User: A glutamate sits among hydrophobic side chains on my target, a BrnT family toxin. How does my minibinder meet that surface?

Target: MDFLKLSGFEWDEGNLKKILERIDPHIVEMAFLGEPWVALSQKFSKGEPRWFLINQVENRHVFVVFTIRGNKIRVVSARRMHSKEVKHYEKEFKKKEKTD

Starting binder: SKKFRKAIREIRKAIIEALKKGNEKLFKKLAKEFYKELSKLKSFKDIKKAFLKFHRKMWKEYRKGNIKESYLKALAIIYKAVFKALNQ

Co-folded model of the target and the binder:
Amino acid sequence: MDFLKLSGFEWDEGNLKKILERIDPHIVEMAFLGEPWVALSQKFSKGEPRWFLINQVENRHVFVVFTIRGNKIRVVSARRMHSKEVKHYEKEFKKKEKTD
Amino acid sequence: SKKFRKAIREIRKAIIEALKKGNEKLFKKLAKEFYKELSKLKSFKDIKKAFLKFHRKMWKEYRKGNIKESYLKALAIIYKAVFKALNQ
Repeated sequence: MDFLKLSGFEWDEGNLKKILERIDPHIVEMAFLGEPWVALSQKFSKGEPRWFLINQVENRHVFVVFTIRGNKIRVVSARRMHSKEVKHYEKEFKKKEKTD
Repeated sequence: SKKFRKAIREIRKAIIEALKKGNEKLFKKLAKEFYKELSKLKSFKDIKKAFLKFHRKMWKEYRKGNIKESYLKALAIIYKAVFKALNQ
């Protein structure tokens, strides 16, 4: 995934309203900066590829599901993560980075 | 460093471009504050902190109805420059 070629986010009434019910879009956009953990999501990929992203913004971990449409990021869902959930994902990412 | 100074210069250019597209008083005030803060920064970590503060204020004012949706496009210009600086 080459995020450097993307031209920003695609927000419209379809996704922005839904995201606002759960989390500030400010948090969602900031989650893409720096060193997010990103993986292709087979669970959420249907008809088009979808990725999930985990990062920390303002001392809170955020889980984002997104796709790419044109050259823009379209956020499908986003939410804050519970501490136990964070620990599970960190272990899985550490195992992948450390594999032979 | 040359890389850091280049990043600051590119973010400043993006702010100027964004101001041409968004002339609302509140947007201009917030963008001008971020522009001024850039001269005080000494690291890429500082860029992230300063931008986070500006970005939060922009979305907060948008949710209040004080900044219109058209100025989120201007914000996106600045975001892209900061993204390039922080994700290279």

Advisor: All structures and binding effects here are computed, and only experiments could confirm them. On the binder's third helix, H55 hydrogen-bonds to that glutamate, target E29, and to target H26. Binder W59 lies against both, as well as target W11, L16 and P25. From the fourth helix, Y79 and F83 cover a hydrophobic patch around target L33. This design is the current lead.

User: What does R56P/Y79M do to complex formation?

Advisor: It is predicted to be strongly disfavoured. Proline loses the salt bridge to target E58 and the hydrogen bond to H26, and may distort the helix. Methionine still touches target E29 but gives up tyrosine's bond to its backbone and the contacts with F9 and L33.

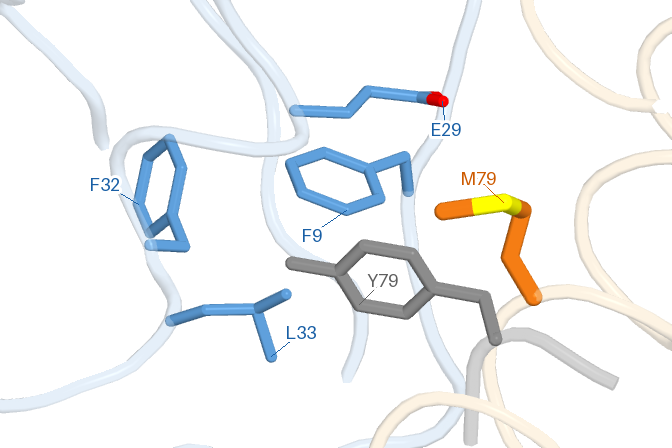
Y79M is shown by target F9, E29 and L33, with the old side chain gray, the new one orange and target residues blue. Dashes in these pictures mark polar contacts in a single prediction; the text follows the consensus of the predictions, so the two can differ.

User: Would you keep R63G/Y79R or drop it?

Advisor: Drop it; predicted binding suffers badly, and the binder cannot be placed reliably. Glycine removes the side chain that reaches target L20 and D24, while arginine brings charge to a position facing target F9 and L33. Either could be responsible.

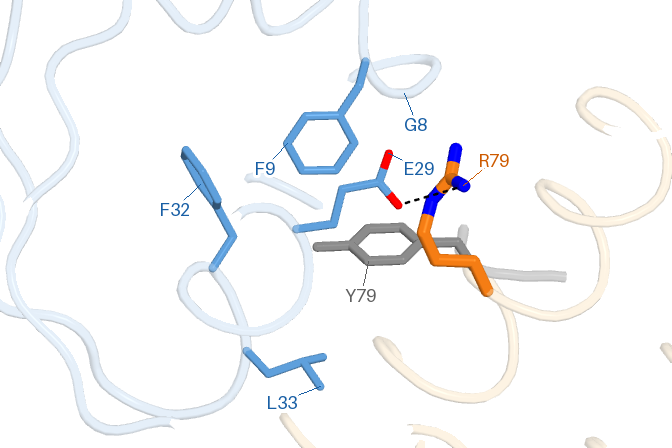
Y79R is shown near target F9, E29, F32 and L33.

User: Does H55S/W59F compromise binding relative to the current lead?

Advisor: Yes, severely, according to the prediction, which finds no dependable arrangement. Serine is probably too short to bridge target H26 and E29, and phenylalanine offers less surface than tryptophan to target W11, L16 and P25.

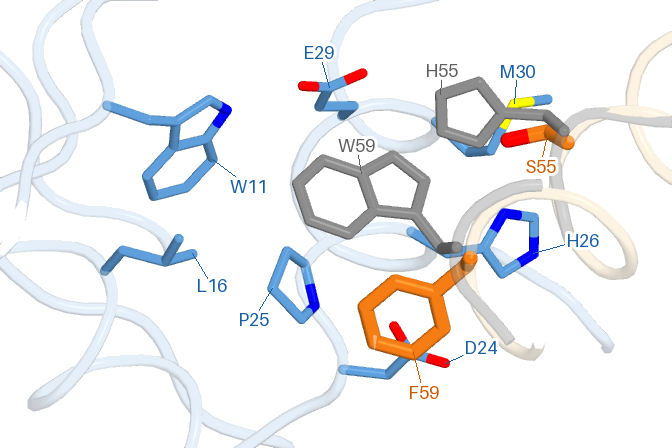
H55S/W59F is overlaid on the earlier pose, by target W11, L16, H26 and E29.

User: How should W59K/F83S affect the complex?

Advisor: Its formation is predicted to be heavily disfavoured, with no trustworthy geometry. Both helices lose an aromatic ring, one beside target W11 and the other beside target F3 and L33. A charged lysine and a small polar serine likely suit those greasy surroundings poorly.

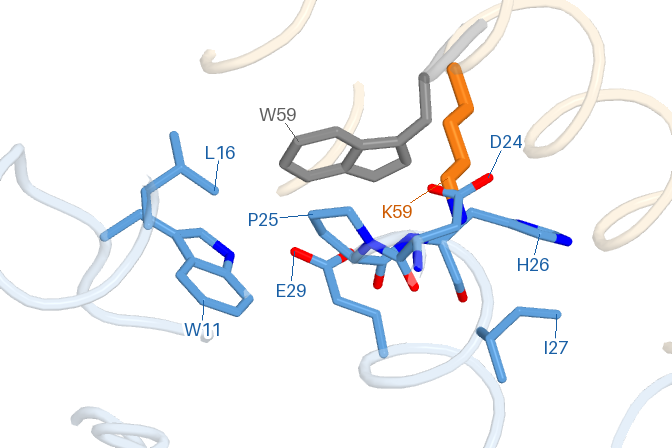
W59K is overlaid on the earlier pose, among target W11, L16, P25 and E29.

User: Is R63A/E69L one to keep?

Advisor: Drop it; modelled binding is much worse. Alanine loses target L20 and the salt bridge to D24. Binder E69 only grazes target W11, whereas leucine reaches target D12 and L16, so fresh contacts alone do not ensure a better design.

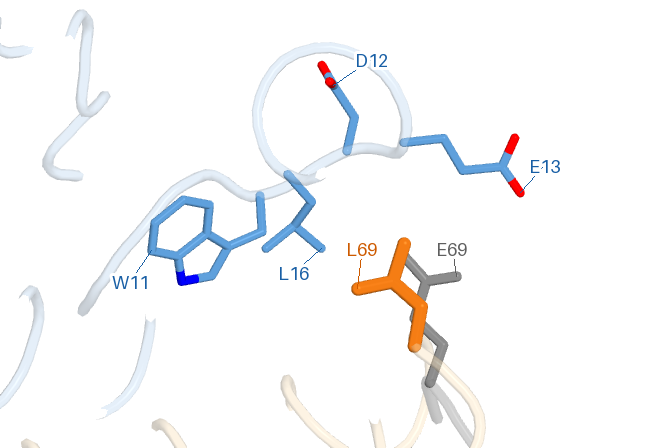
E69L is shown with target W11, D12 and L16.

User: Does L52F/Y79L weaken binding?

Advisor: No, it is predicted to roughly match the current lead, which stays. Phenylalanine retains target H26, M30 and E58 and adds V57. Leucine at 79 holds target F9 but loses E29 and L33. A gain and a loss may be cancelling.

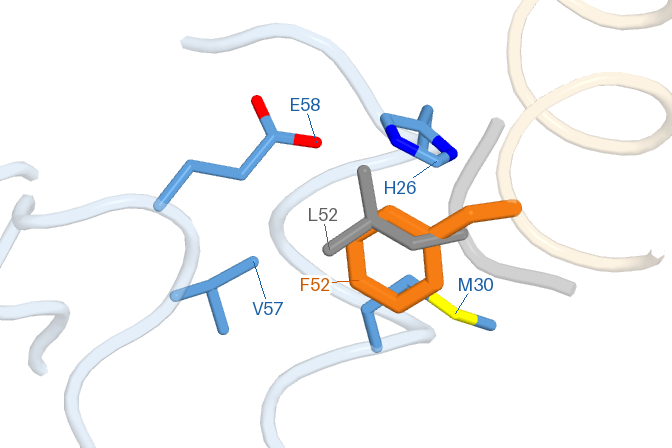
L52F is shown against target H26, M30, V57 and E58.

User: What is the forecast for L52F/F83L?

Advisor: Complex formation is predicted to be favoured, making this the current lead. Binder F52 adds target I27 and V57 to leucine's contacts, while binder L83 keeps target F3, L4 and L33 but loses F32. Binder R56 also loses its salt bridge. Broader coverage by the ring at 52 plausibly helps, though neither change is tested alone.

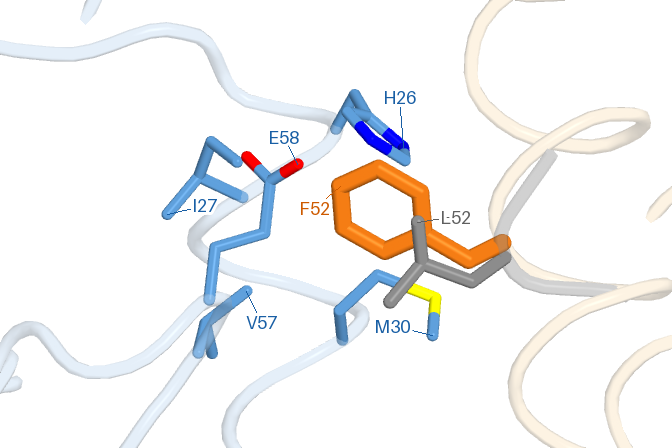
L52F is shown with target H26, I27, M30, V57 and E58.

User: Would you keep or drop R63L/Y79F?

Advisor: Keep it; predicted binding improves, and both changes join the current lead. Leucine retains target L20 without the salt bridge to D24. Phenylalanine retains target F9, E29 and L33 without tyrosine's hydrogen bond. Nonpolar contact appears sufficient at both positions. Meanwhile, binder W59 gains a hydrogen bond to target E29, and binder K80 meets target L4.

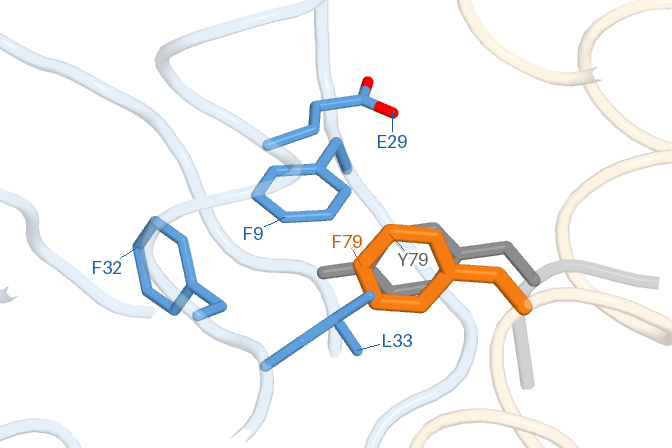
Y79F is shown beside target F9, E29, F32 and L33.

User: Does W59L/V82L compromise binding?

Advisor: Yes, the predicted loss is large, and the binder's placement becomes uncertain. Leucine can reproduce neither tryptophan's broad face nor its hydrogen bond to target E29. Binder V82 only brushes target L33, but enlarging it could also contribute.

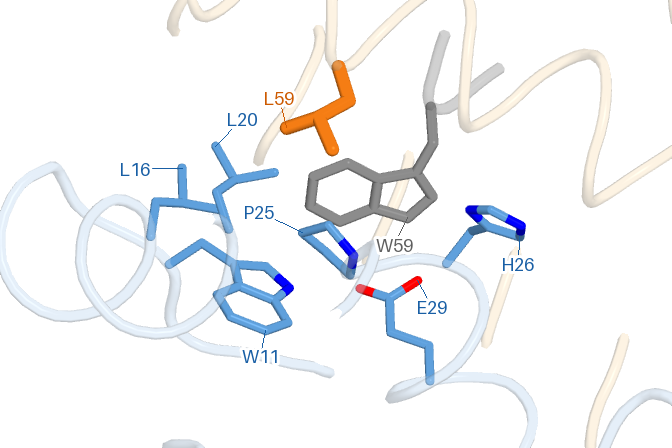
W59L is shown among target W11, L16, P25, H26 and E29.

User: What happens to complex formation with L63P/K73R?

Advisor: It is predicted to be disfavoured. Proline gives up target L20 and fits helices poorly. Binder K73 sits near the similarly charged target K72, and arginine keeps that charge without finding a stable partner.

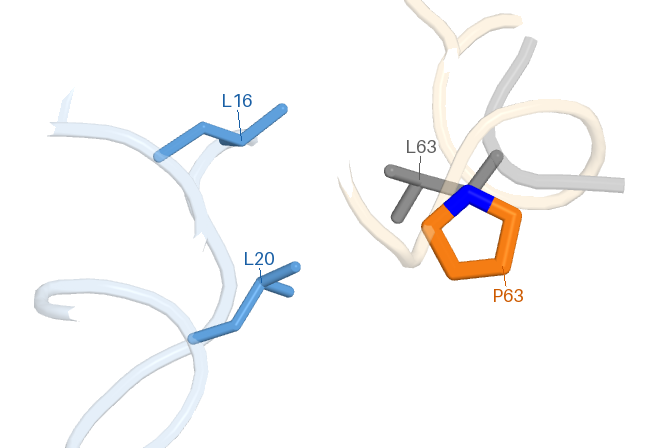
L63P is shown near target L16 and L20.

User: Should Y62L/F79V stay or go?

Advisor: It should go; computed binding suffers greatly. Valine reaches target F9 but not E29 or L33, suggesting it is too small to replace the ring. Position 62 loses a faint contact with target L16, and binder W59 loses its hydrogen bond to target E29.

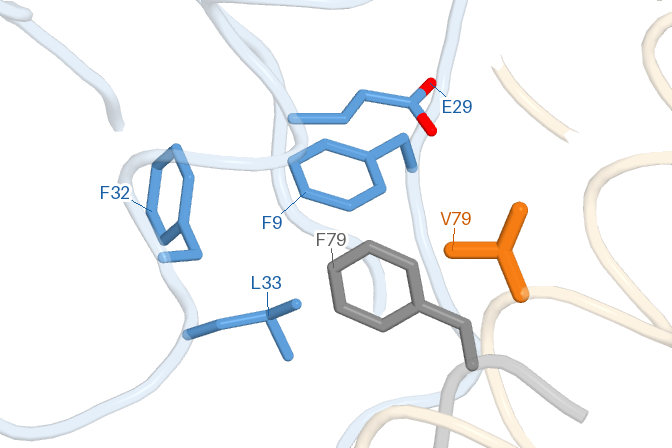
F79V is shown with target F9, E29, F32 and L33.

User: Does F52Y/K80H cost any binding?

Advisor: No, the prediction is about level, so the current lead stands. Tyrosine covers the same target residues as phenylalanine, its hydroxyl apparently adding little. Histidine preserves lysine's hydrogen bond to the backbone of target L4, though it no longer nestles against that residue.

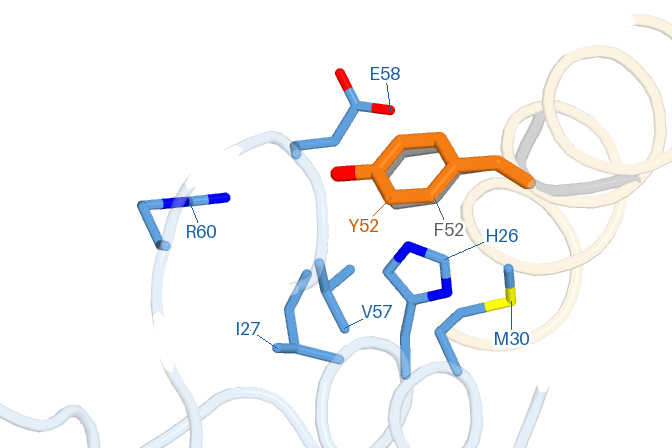
F52Y is shown against target H26, I27, M30, V57 and E58.

User: What would R56K/N87Q do to the complex?

Advisor: It is predicted to leave formation essentially unaffected, and is not carried forward. Lysine keeps arginine's contacts with target H26, including a backbone hydrogen bond. Glutamine only skims target L4 and G34, losing asparagine's bonds to the backbone of F32 and G34, which therefore seem dispensable here.

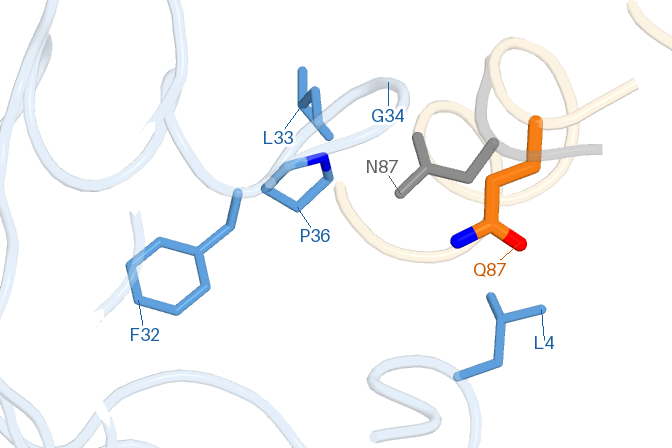
N87Q is shown near target L4, F32, L33 and G34.

User: Do you keep F52D/L83R or drop it?

Advisor: Drop it; expected binding falls sharply, with no reliable placement. Aspartate puts negative charge where the ring meets target M30, V57 and the acidic E58. Arginine puts positive charge by target F3, L4 and L33. Burying either is probably costly.

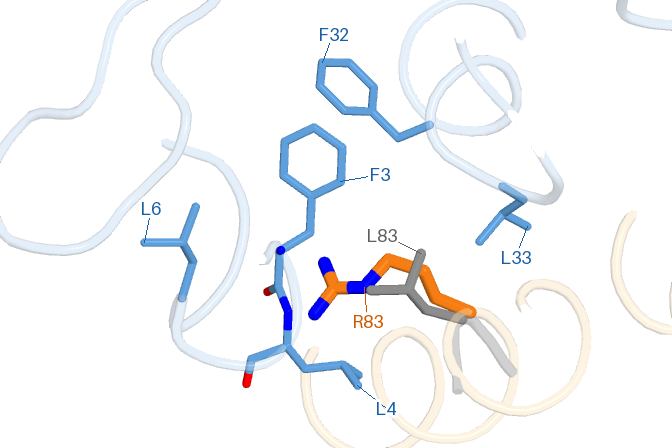
L83R is overlaid on the earlier pose, by target F3, L4, F32 and L33.

User: Is binding compromised by F51I/F79L?

Advisor: Yes, it is predicted to weaken. In the current lead both rings rest on target L33, with binder F51 also covering target M30 and binder F79 covering target F9 and E29. Their smaller replacements make only glancing contacts, which suggests an underfilled interface.

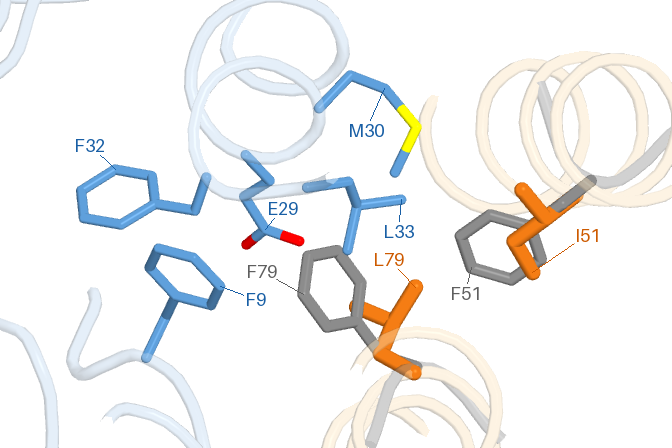
F51I/F79L is shown with target F9, E29, M30 and L33.

User: How does complex formation respond to H55Q/V82I?

Advisor: It is predicted to be strongly disfavoured. Glutamine still hydrogen-bonds to target E29, but loses histidine's bond to target H26 and its close fit against E29 and M30. Isoleucine sits more firmly on target L33. The missing histidine ring is a plausible cause, though the two changes cannot be separated.

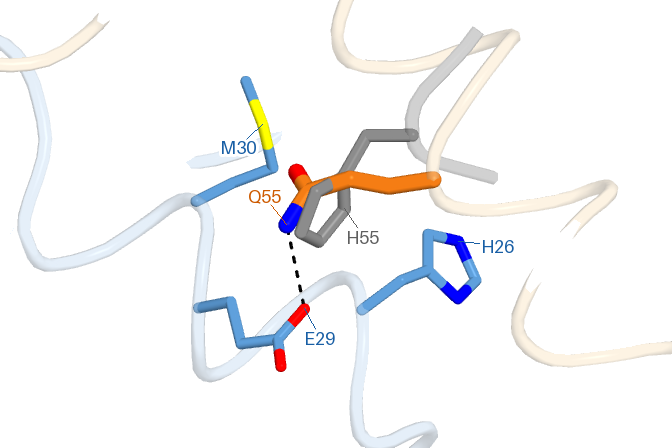
H55Q is shown beside target H26, E29 and M30.

User: Would you hold on to Y62I/F79Y?

Advisor: Drop it; predicted binding is far poorer, and no convincing arrangement emerges. The contacts do not explain this: binder Y62 only grazes target L16, and tyrosine at 79 fits against target F9, E29 and L33 in the starting design.

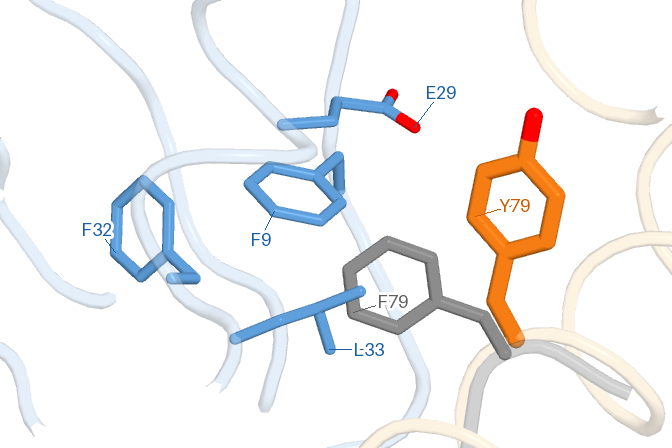
F79Y is overlaid on the earlier pose, near target F9, E29 and L33.

User: Does Y62V/K84W set binding back?

Advisor: No, it is modelled as about equal, and the current lead is unchanged. Valine loses the faint contact with target L16, while tryptophan, for all its bulk, meets only target L4, as lysine does. Binder N87 loses its hydrogen bonds to the target backbone without evident cost.

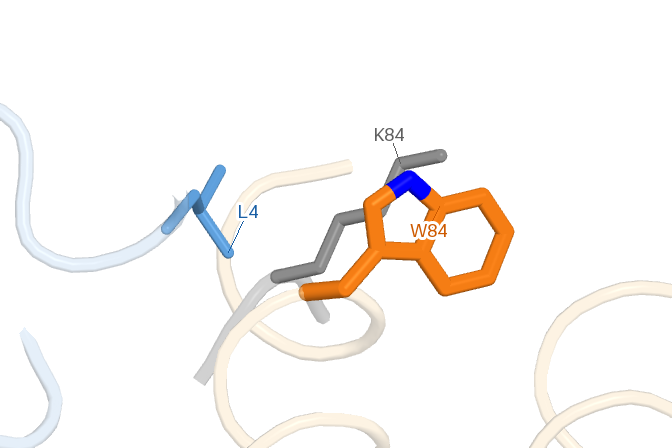
K84W is shown next to target L4.

User: Which design comes out best, and what does this target want?

Advisor: The best carries L52F/R63L/Y79F/F83L. It has a confidently modelled interface and is predicted to bind far better than the start.

Its sequence is: SKKFRKAIREIRKAIIEALKKGNEKLFKKLAKEFYKELSKLKSFKDIKKAFFKFHRKMWKEYLKGNIKESYLKALAIIFKAVLKALNQ

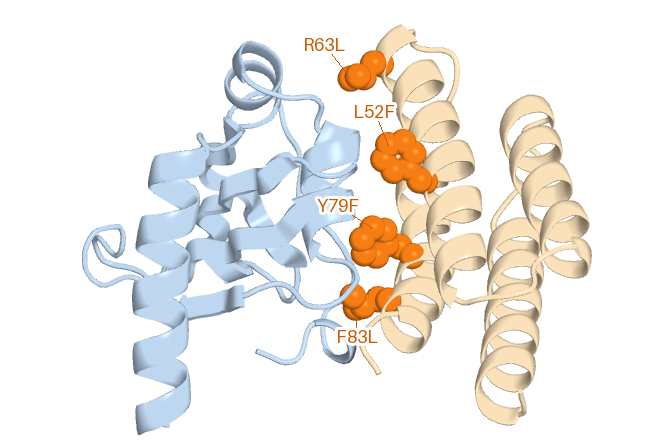
The final complex is shown with the target pale blue, the binder pale orange and the L52F/R63L/Y79F/F83L side chains as orange spheres.

The predictions favour a small polar centre surrounded by hydrophobic contact, although paired changes make each position's role an inference. Binder H55 and W59 form that centre around target H26 and E29, and every design replacing either fares far worse.

Around them, the favoured binder has phenylalanine or tyrosine at 52 to reach target I27 and V57, and phenylalanines at 51 and 79 to cover target M30, F9 and L33. Leucine suits 63, against target L20, and 83, against target F3, L4 and L33. Binder positions 80, 84 and 87 appear more forgiving, and the starting salt bridges seem optional.

The predictions argue against proline or glycine in the third helix, a small side chain at 79, and charge at 52, 59, 79 or 83.